Mutating a Minibinder Against a Kordiimonas Protein

The target is a DUF1801 domain-containing protein from Kordiimonas.

Target sequence: MTIKPETVSAIMPAGFSTAVDKFLAALTHPRMADINVVRQPILAAHEELTEQVKWNAPSFCIDGDDRITMRLQPKAQVQVILHCGARAKTREGFSFDDPDRLARWIKPDRGVVDFRDQEDIATKQNAFACLVRRWAIATR

Starting binder sequence: SNLSEEEIKKIKEMSQRLFGEGDNGLEFLSEQVADFLKESEDEEKKKEVVKQFKEAEKMKKKVKKLLKNFDFEKFFKEIKELYEKIEKVQKMMQ

The two are predicted to dock like this:
């Protein structure tokens, strides 16, 4: 009753979460720089996105429900999962255009973007920033 | 009802996540396990990961029975344990 965590959250603008920063600092991963480079455009994709630790990875949520989640296992994998969280959009006639075929689509509302190395990140970065922005808007 | 509106909402959300058509922890985990089995050369670890994943599948069935029987106190306990197991399996694949 005497503590209001939401008040602290309102003072600190949306952006990098202390919890996710601590999670990444403790994570043993050979591509930490790559993880943080990929993380940046996701956080910038929409003002309503908040960053949390879910699924043993950074997860980006709207109203507490996942929309974008990094997949950092196994080994040196750096992937980004585009998804709709608790409720599938496919029952609602959802469609989403990926003209650059940047993601592998497992379902119409679940896609996987893979980043093989730094050169791959640089090649995909502008298209990826656009893709995640469009995804956040389309799934809000 | 003996349950608050907040508890009812939480039950609906967790049930939809686990048993609905949306993303659930076991579908998400199964994709990671499949990738791990393709990428890893550690055969003993592969066996242990598969064993733990199968245990998570059994826990899901137990959680489903608890929900069907309206045993919400055990449901909350067991579903929390299931999500902790999912996270443990993910950490094994790091």
């Amino acid at each position: 009753m005497t503590i209001k965590p939401e008040t602290v959250s309102a003072i600190m603008p949306a952006g990098f979460s202390t919890a996710v920063d601590k999670f990444l600092a403790a994570l043993t991963h050979p591509r930490m720089a790559d993880i943080n480079v990929v993380r940046q455009p996701i956080l910038a994709a929409h003002e309503e996105l908040t960053e949390q630790v879910k699924w043993n990875a950074p997860s980006f949520c709207i109203d507490g429900d996942d929309r974008i989640t990094m997949r950092l296992q196994p080994k040196a994998q750096v992937q980004v999962i585009l998804h709709c969280g608790a409720r599938a959009k496919t029952r609602e006639g959802f469609s989403f255009d990926d003209p650059d075929r940047l993601a592998r689509w497992i379902k119409p509302d679940r896609g996987v973007v893979d980043f093989r190395d730094q050169e791959d990140i640089a090649t995909k970065q502008n298209a990826f920033a656009c893709l995640v922005r469009r995804w956040a808007i389309a799934t809000r | 009802s003996n349950l608050s509106e907040e508890e009812i909402k939480k039950i609906k959300e967790m049930s939809q996540r686990l048993f609905g058509e949306g993303d659930n922890g076991l579908e998400f985990l199964s994709e990671q396990v499949a990738d791990f089995l393709k990428e890893s050369e550690d055969e003993e670890k592969k066996k242990e990961v598969v064993k733990q994943f199968k245990e998570a599948e059994k826990m899901k069935k137990k959680v489903k029975k608890l929900l069907k029987n309206f045993d919400f106190e055990k449901f909350f306990k067991e579903i929390k344990e299931l999500y902790e197991k999912i996270e443990k399996v993910q950490k094994m694949m790091q």

Nothing here has been measured: every structure and every outcome is a computed prediction.

1. The mutation p.Asp35Gln removes a negative charge from helix 1 of the binder. The starting design, which serves as the current lead, cannot be placed reliably on the target, so Asp35 has no known partner. Versus the lead, the variant is probably the weaker binder. Its placement is also uncertain, leaving no contacts to explain the difference.

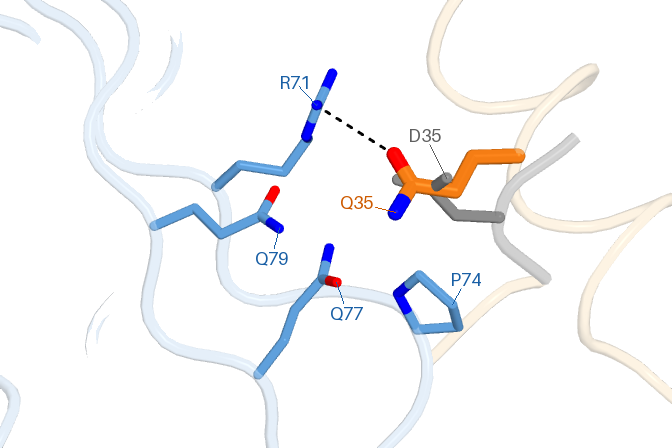
Binder mutation p.Asp35Gln with target Arg71, Pro74, Gln77 and Gln79; in the close-ups, the old side chain is gray, the new one orange and target residues blue. The close-ups each come from a single predicted structure, whose polar contacts are dashed; a bond that most other predictions lack is treated as absent in the text.

2. Next, p.Phe28Trp enlarges an aromatic side chain in helix 1, where the phenylalanine has no assignable contacts. The variant's predicted engagement with the target remains about steady. The larger ring does not settle the binding orientation, and the starting design stays the lead.

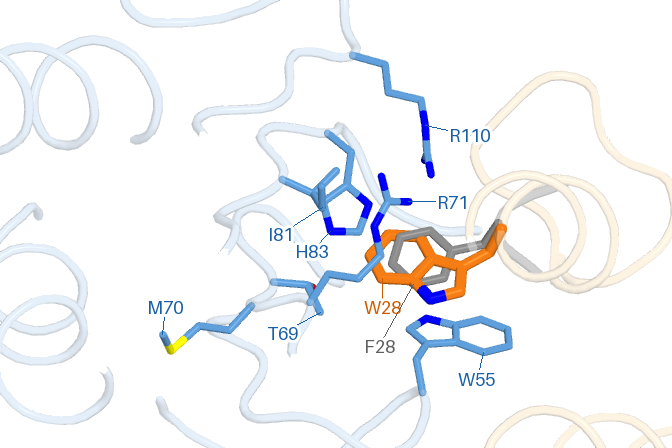
Binder mutation p.Phe28Trp with target Trp55, Met70, Arg71 and His83.

3. In p.Arg17Ile, a long, positive side chain in helix 1, also without established partners, becomes branched and hydrophobic. Swap in this isoleucine and the binder ends up weaker in the prediction. Neither form has a trustworthy pose, so the cause is unresolved, and Arg17 is kept.

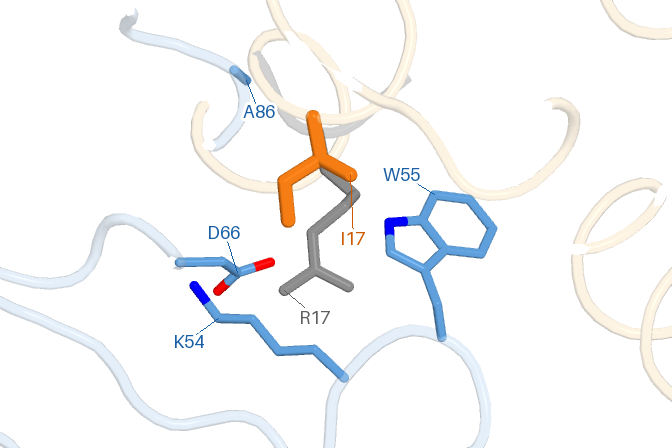
Binder mutation p.Arg17Ile with target Lys54, Trp55, Asp66 and Ala86, the old binder superimposed on the new pose.

4. The mutation p.Arg17Glu reverses the charge of the same arginine. This variant is expected to bind about as strongly as the current lead, which stays in place. Its orientation remains undetermined. Since glutamate is tolerated and isoleucine is not, polarity may matter more here than the sign of the charge, although the evidence is thin.

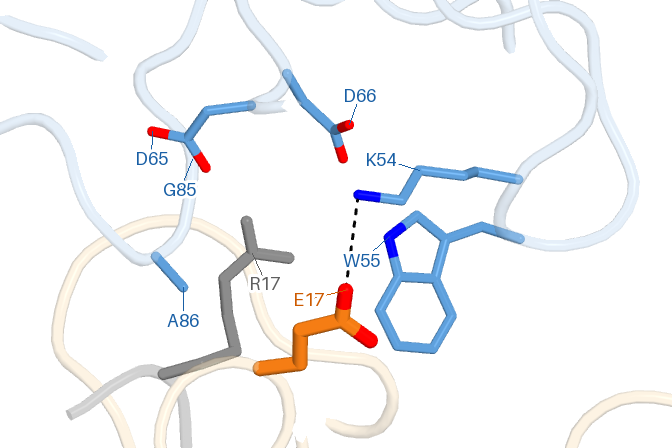
Binder mutation p.Arg17Glu with target Lys54, Trp55, Asp65 and Asp66.

5. The pair p.Phe28Gln + p.Gln94Ser puts an amide in helix 1 and shortens the binder's last residue, which lies in a loop. Neither original residue has defined contacts. The variant is a stronger predicted hit and becomes the current lead.

A credible pose now emerges. Binder Gln28 hydrogen-bonds to the backbone of target Met70 and rests against target Arg71, while binder Ser94 only grazes target Gln73 and Lys75. An amide can pair with backbone groups as phenylalanine cannot, which may help, but the contributions of the two mutations cannot be separated.

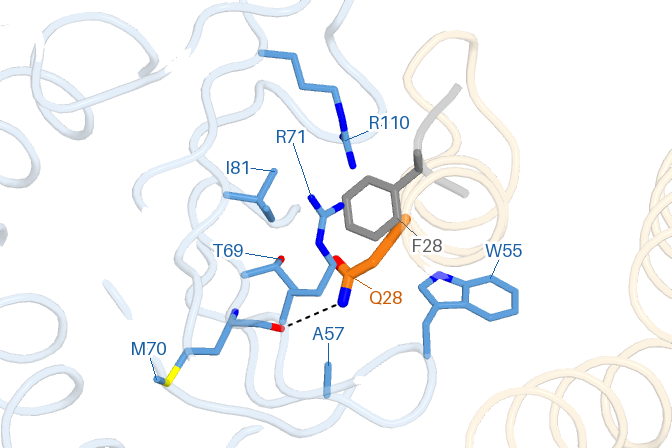
Binder mutation p.Phe28Gln with target Thr69, Met70, Arg71 and Ile81.

6. Two helix 1 residues change in p.Gln28Glu + p.Phe36Gln. In the lead, Gln28 contacts target Met70 and Arg71, and Phe36 lies against target Pro74. Together the mutations likely make the binder far looser, and neither is kept. The pose becomes unreliable. Charged glutamate cannot donate a hydrogen bond as glutamine does, and position 36 loses a ring suited to packing on proline; either change could be responsible.

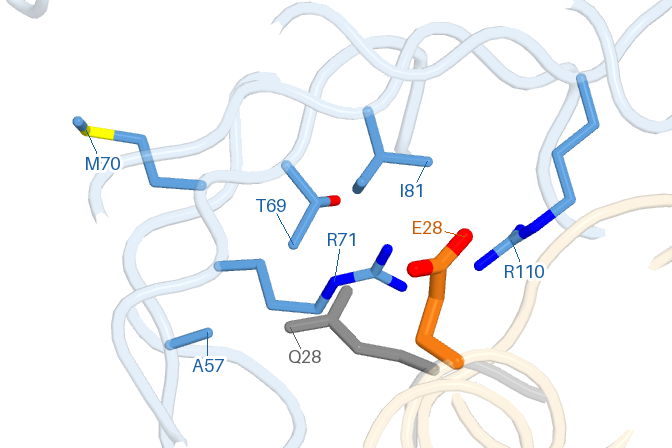
Binder mutation p.Gln28Glu with target Thr69, Met70, Arg71 and Arg110, the variant superimposed on the earlier design's pose.

7. The mutation p.Ile79Lys introduces a charge in helix 3, at an isoleucine with no consistent target contact. Against the current lead, this variant is probably much the weaker binder, and it is set aside. It has no dependable pose. One possible reason is that Ile79 helps hold the binder's helices together, a role for which lysine is poorly suited.

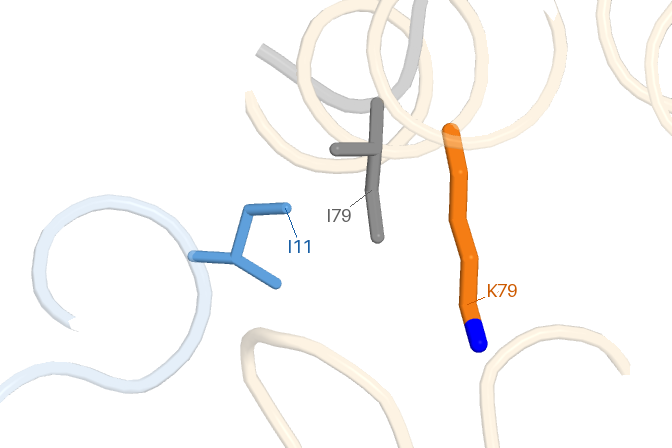
Binder mutation p.Ile79Lys with target Ile11, the variant superimposed on the earlier design's pose.

8. With p.Ser15Ala, helix 1 loses a hydroxyl group from a residue that makes no lasting contact with the target. The variant's engagement likely fades sharply, so Ser15 stays. The binder can no longer be placed with confidence. Alanine usually suits a helix, and the interface contacts do not account for this result.

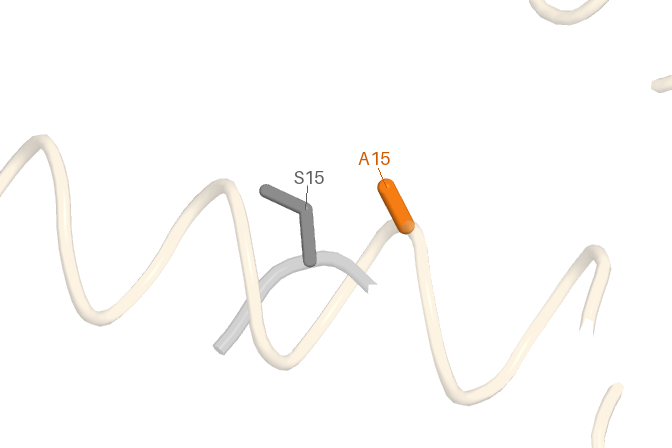
Binder mutation p.Ser15Ala, with no target residue near enough to be drawn.

9. The mutation p.Asn24Gln lengthens a helix 1 side chain by one methylene group. Asn24 hydrogen-bonds to target Asp66, Thr69 and Arg110 and packs against target His83. With glutamine swapped in, the binder ends up far stronger in the prediction, and this variant becomes the current lead.

The pose shifts. Gln24 still meets target His83 but now hydrogen-bonds to target Trp55. Elsewhere, binder Glu21 gains a salt bridge to target Lys54, and binder Glu87 packs on target Trp55 and hydrogen-bonds through its backbone to target Asn56. The longer amide seems to favor a seating in which helices 1 and 3 both engage this region. A residue can thus give up hydrogen bonds while the predicted interface as a whole improves.

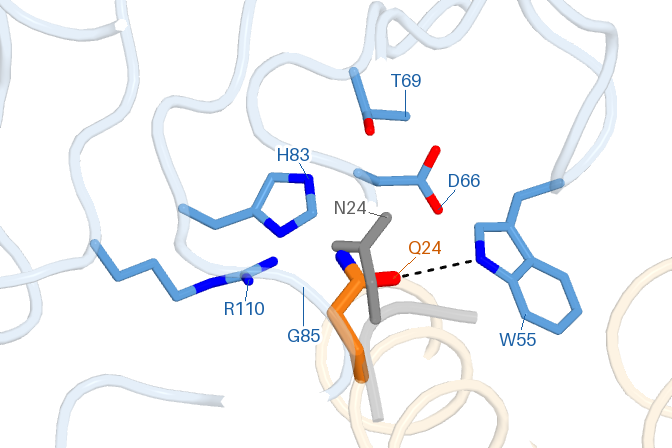
Binder mutation p.Asn24Gln with target Trp55, Asp66, Thr69, His83 and Arg110.

10. The mutation p.Asp35Gln is now made in the current lead, where Asp35 packs against target Pro74. The variant is predicted to bind far less strongly and is discarded. No well-defined pose survives. The direction agrees with variant 1, suggesting that the aspartate's shorter reach or its charge matters, though the proline contact alone does not show why.

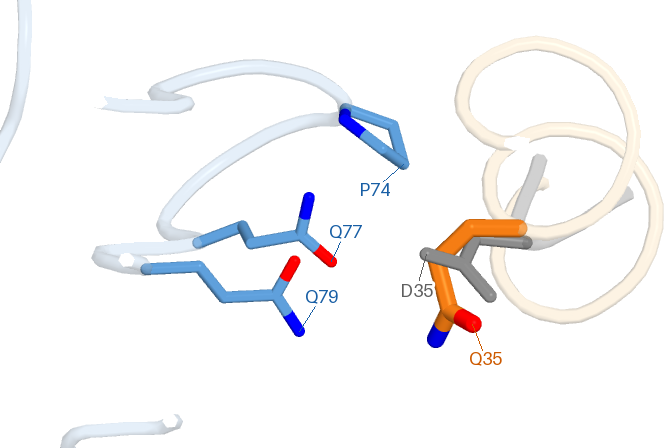
Binder mutation p.Asp35Gln with target Pro74, Gln77 and Gln79, the variant superimposed on the earlier design's pose.

11. In helix 3, p.Tyr83Lys replaces an aromatic residue that rests on target Trp55. The binder with lysine is a comparable predicted hit, and the lead is unchanged. Lys83 also packs on the tryptophan. Its methylene chain can plausibly cover part of the indole ring, standing in for tyrosine in this background.

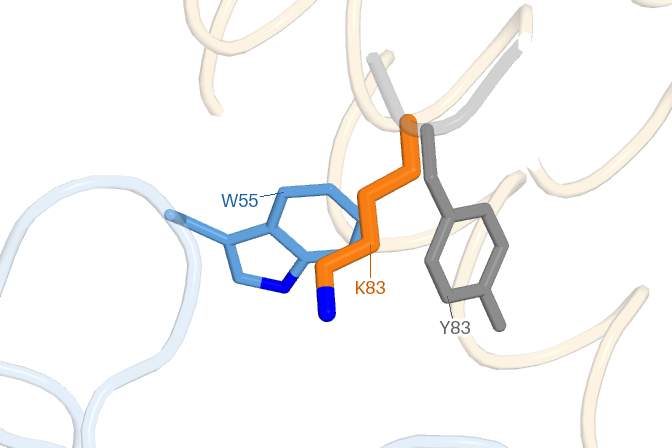
Binder mutation p.Tyr83Lys with target Trp55.

12. The combination p.Asp23Arg + p.Asp35Gln removes two acidic residues from helix 1. Asp23 has no regular target partner, whereas Asp35 touches target Pro74. These mutations likely make the binder much looser than the current lead, and both are dropped. The pose is again indeterminate. Because p.Asp35Gln alone has a similar effect, the result says little about Arg23 except that it offers no rescue.

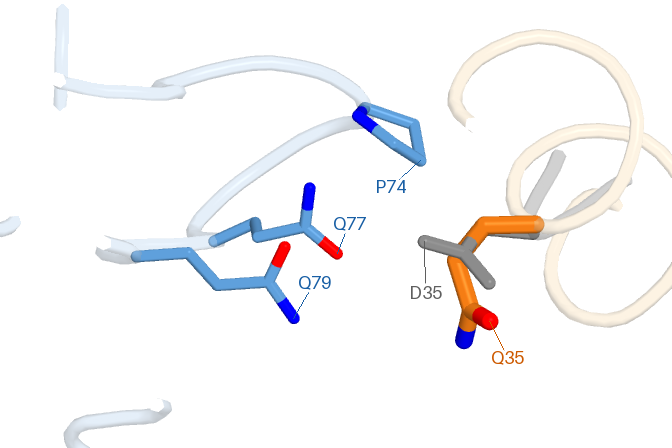
Binder mutation p.Asp35Gln with target Pro74, Gln77 and Gln79, the variant superimposed on the earlier design's pose.

13. The mutation p.Gly25Glu adds an acidic side chain in helix 1, where glycine just brushes target Trp55. Versus the current lead, the variant is probably a far weaker binder, so glycine is retained. The model finds no convincing placement. Glycine may leave room for the target's tryptophan, and glutamate would bring both bulk and charge to that space.

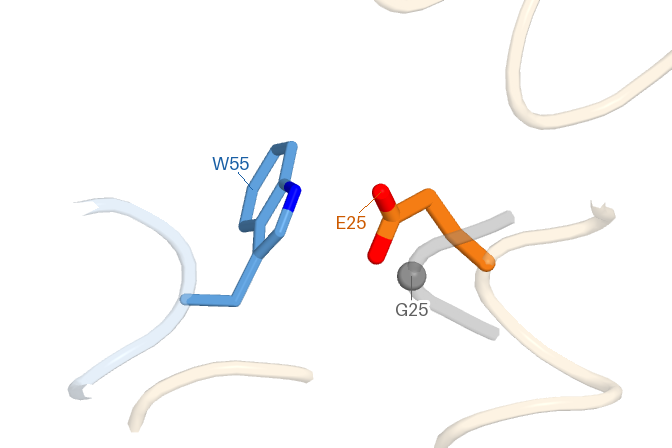
Binder mutation p.Gly25Glu with target Trp55.

14. The pair p.Asp23Arg + p.Tyr83Lys adds positive charge to helices 1 and 3. In the lead, Asp23 has no persistent target contact and Tyr83 lies on target Trp55. Engagement with the target likely fades a great deal, and the pair is not adopted.

Arg23 skims target Ala86 and Lys83 still packs on target Trp55, but other contacts suffer. Binder Glu87 and Gln90 lose their hydrogen bonds to target Asn56, and binder Met93 leaves target Pro74. Binder Glu21 also comes close to the like-charged target Asp65. The damage appears to involve the seating of helix 3, beyond the mutated sites themselves.

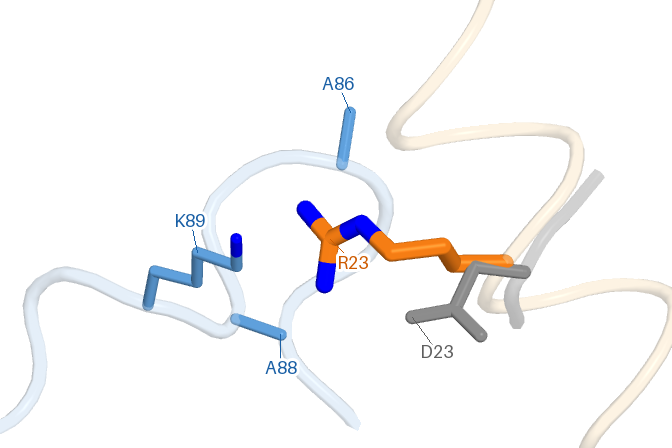
Binder mutation p.Asp23Arg with target Ala86, Ala88 and Lys89.

15. Here p.Asp23Arg is made alone, reversing the charge of the helix 1 aspartate that lacks a stable target partner. Swap in arginine and the binder is predicted to bind much like the current lead, which is kept. Arg23 hydrogen-bonds to the backbone of target Ala86, and binder Gln28 regains its bond to the backbone of target Met70, without evident benefit. Read with variants 11 and 14, this shows that two individually tolerated mutations can be costly together in the predictions.

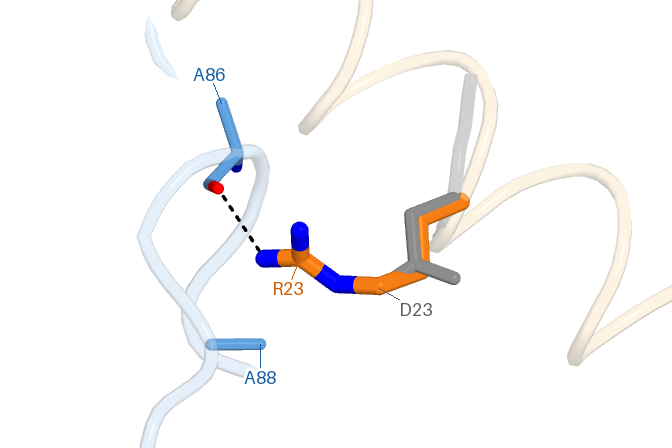
Binder mutation p.Asp23Arg with target Ala86 and Ala88.

16. The mutation p.Phe36Val shrinks the helix 1 residue that packs against target Pro74. The variant is expected to bind far less strongly than the current lead, and Phe36 stays. Its position on the target becomes uncertain. Valine is hydrophobic but short and less favorable in a helix, and it lacks a flat face to lay against proline. A need for the ring would also fit variant 6.

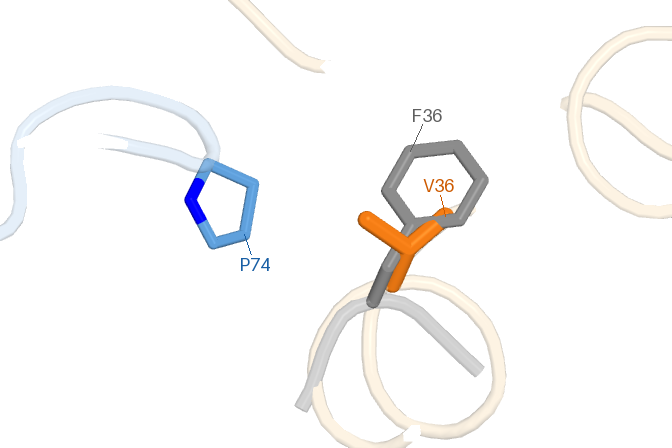
Binder mutation p.Phe36Val with target Pro74.

17. The pair p.Glu31Ser + p.Glu87Leu alters both contacting helices. Glu31, in helix 1, forms salt bridges with target Arg71 and Arg110 and packs on target Ile106. Glu87, in helix 3, packs on target Trp55 and Asn56, hydrogen-bonding to the backbone of the former and, through its own backbone, to the latter. This binder is a much weaker predicted hit and is not carried forward.

No secure pose remains. Serine cannot form the salt bridges, and leucine's side chain cannot hydrogen-bond. Both losses are plausible causes, but neither is isolated.

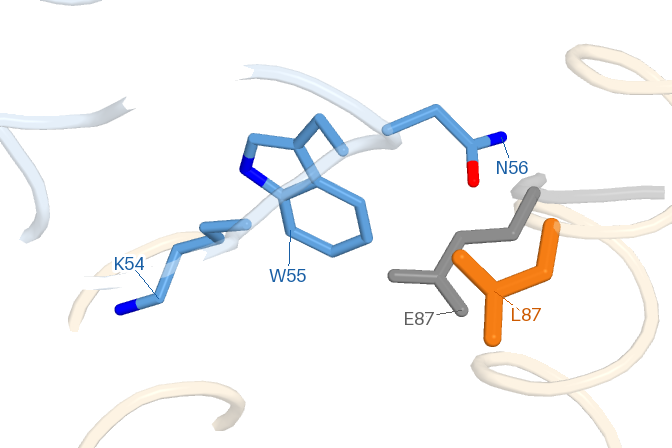
Binder mutation p.Glu87Leu with target Lys54, Trp55 and Asn56, the variant superimposed on the earlier design's pose.

18. In helix 1, p.Gly22Ile + p.Asp35Gln replaces a glycine that lightly touches target Trp55 and the aspartate beside target Pro74. The mutations likely make the binder far looser than the current lead, and neither is retained.

Several contacts do form. Ile22 packs on target Trp55, and Gln35 keeps target Pro74 while hydrogen-bonding to target Gln77. Binder Glu21, Gln24 and Ser94 gain contacts with target Trp55, Gly85 and Gln73, respectively. However, binder Gln28 no longer packs on target Arg71, binder Gln32 loses its bond to the backbone of target Gln73, and binder Phe36 leaves target Pro74. These losses may outweigh the gains. Since p.Asp35Gln is unfavorable alone, the effect of Ile22 remains unknown.

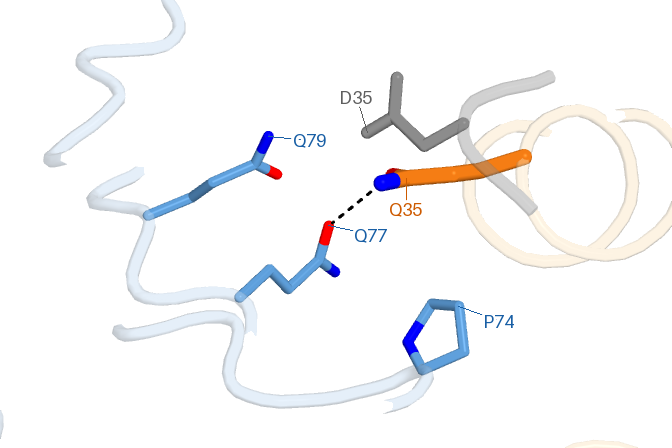
Binder mutation p.Asp35Gln with target Pro74, Gln77 and Gln79.

The best design overall is variant 9, carrying p.Asn24Gln + p.Phe28Gln + p.Gln94Ser. It is predicted to bind far better than the starting design, with a confidently modelled interface.

Final binder sequence: SNLSEEEIKKIKEMSQRLFGEGDQGLEQLSEQVADFLKESEDEEKKKEVVKQFKEAEKMKKKVKKLLKNFDFEKFFKEIKELYEKIEKVQKMMS

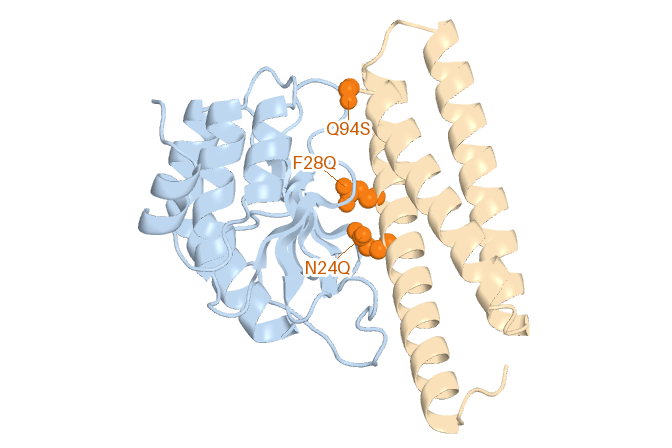
The whole final complex, with the target pale blue, the binder pale orange and side chains that differ from the start as orange spheres.

The predictions favor a binder that surrounds target Trp55 and Asn56 from two helices. Glutamine, rather than asparagine, at binder position 24 reaches the tryptophan, and binder Glu21 pairs with nearby target Lys54. From helix 3, Tyr83 and Ile86 supply packing surface, while Glu87 and Gln90 add hydrogen bonds.

Along the target's strands, the favored side chains are acidic or polar. Binder Glu27 pairs with target Lys107 and Arg110, and binder Glu31 with target Arg71 and Arg110, while binder Gln28 and Gln32 lie against target Arg71. Target Pro74 is covered by binder Asp35, Met93 and Phe36, with the aromatic ring preferred over valine. Many of these residues are never mutated alone, so their importance is inferred from the modelled contacts.

The predictions argue against glutamine at binder position 35, glutamate in place of Gly25, and combining Arg23 with Lys83. They also favor keeping binder Ser15 and Ile79, although neither makes steady contact with the target.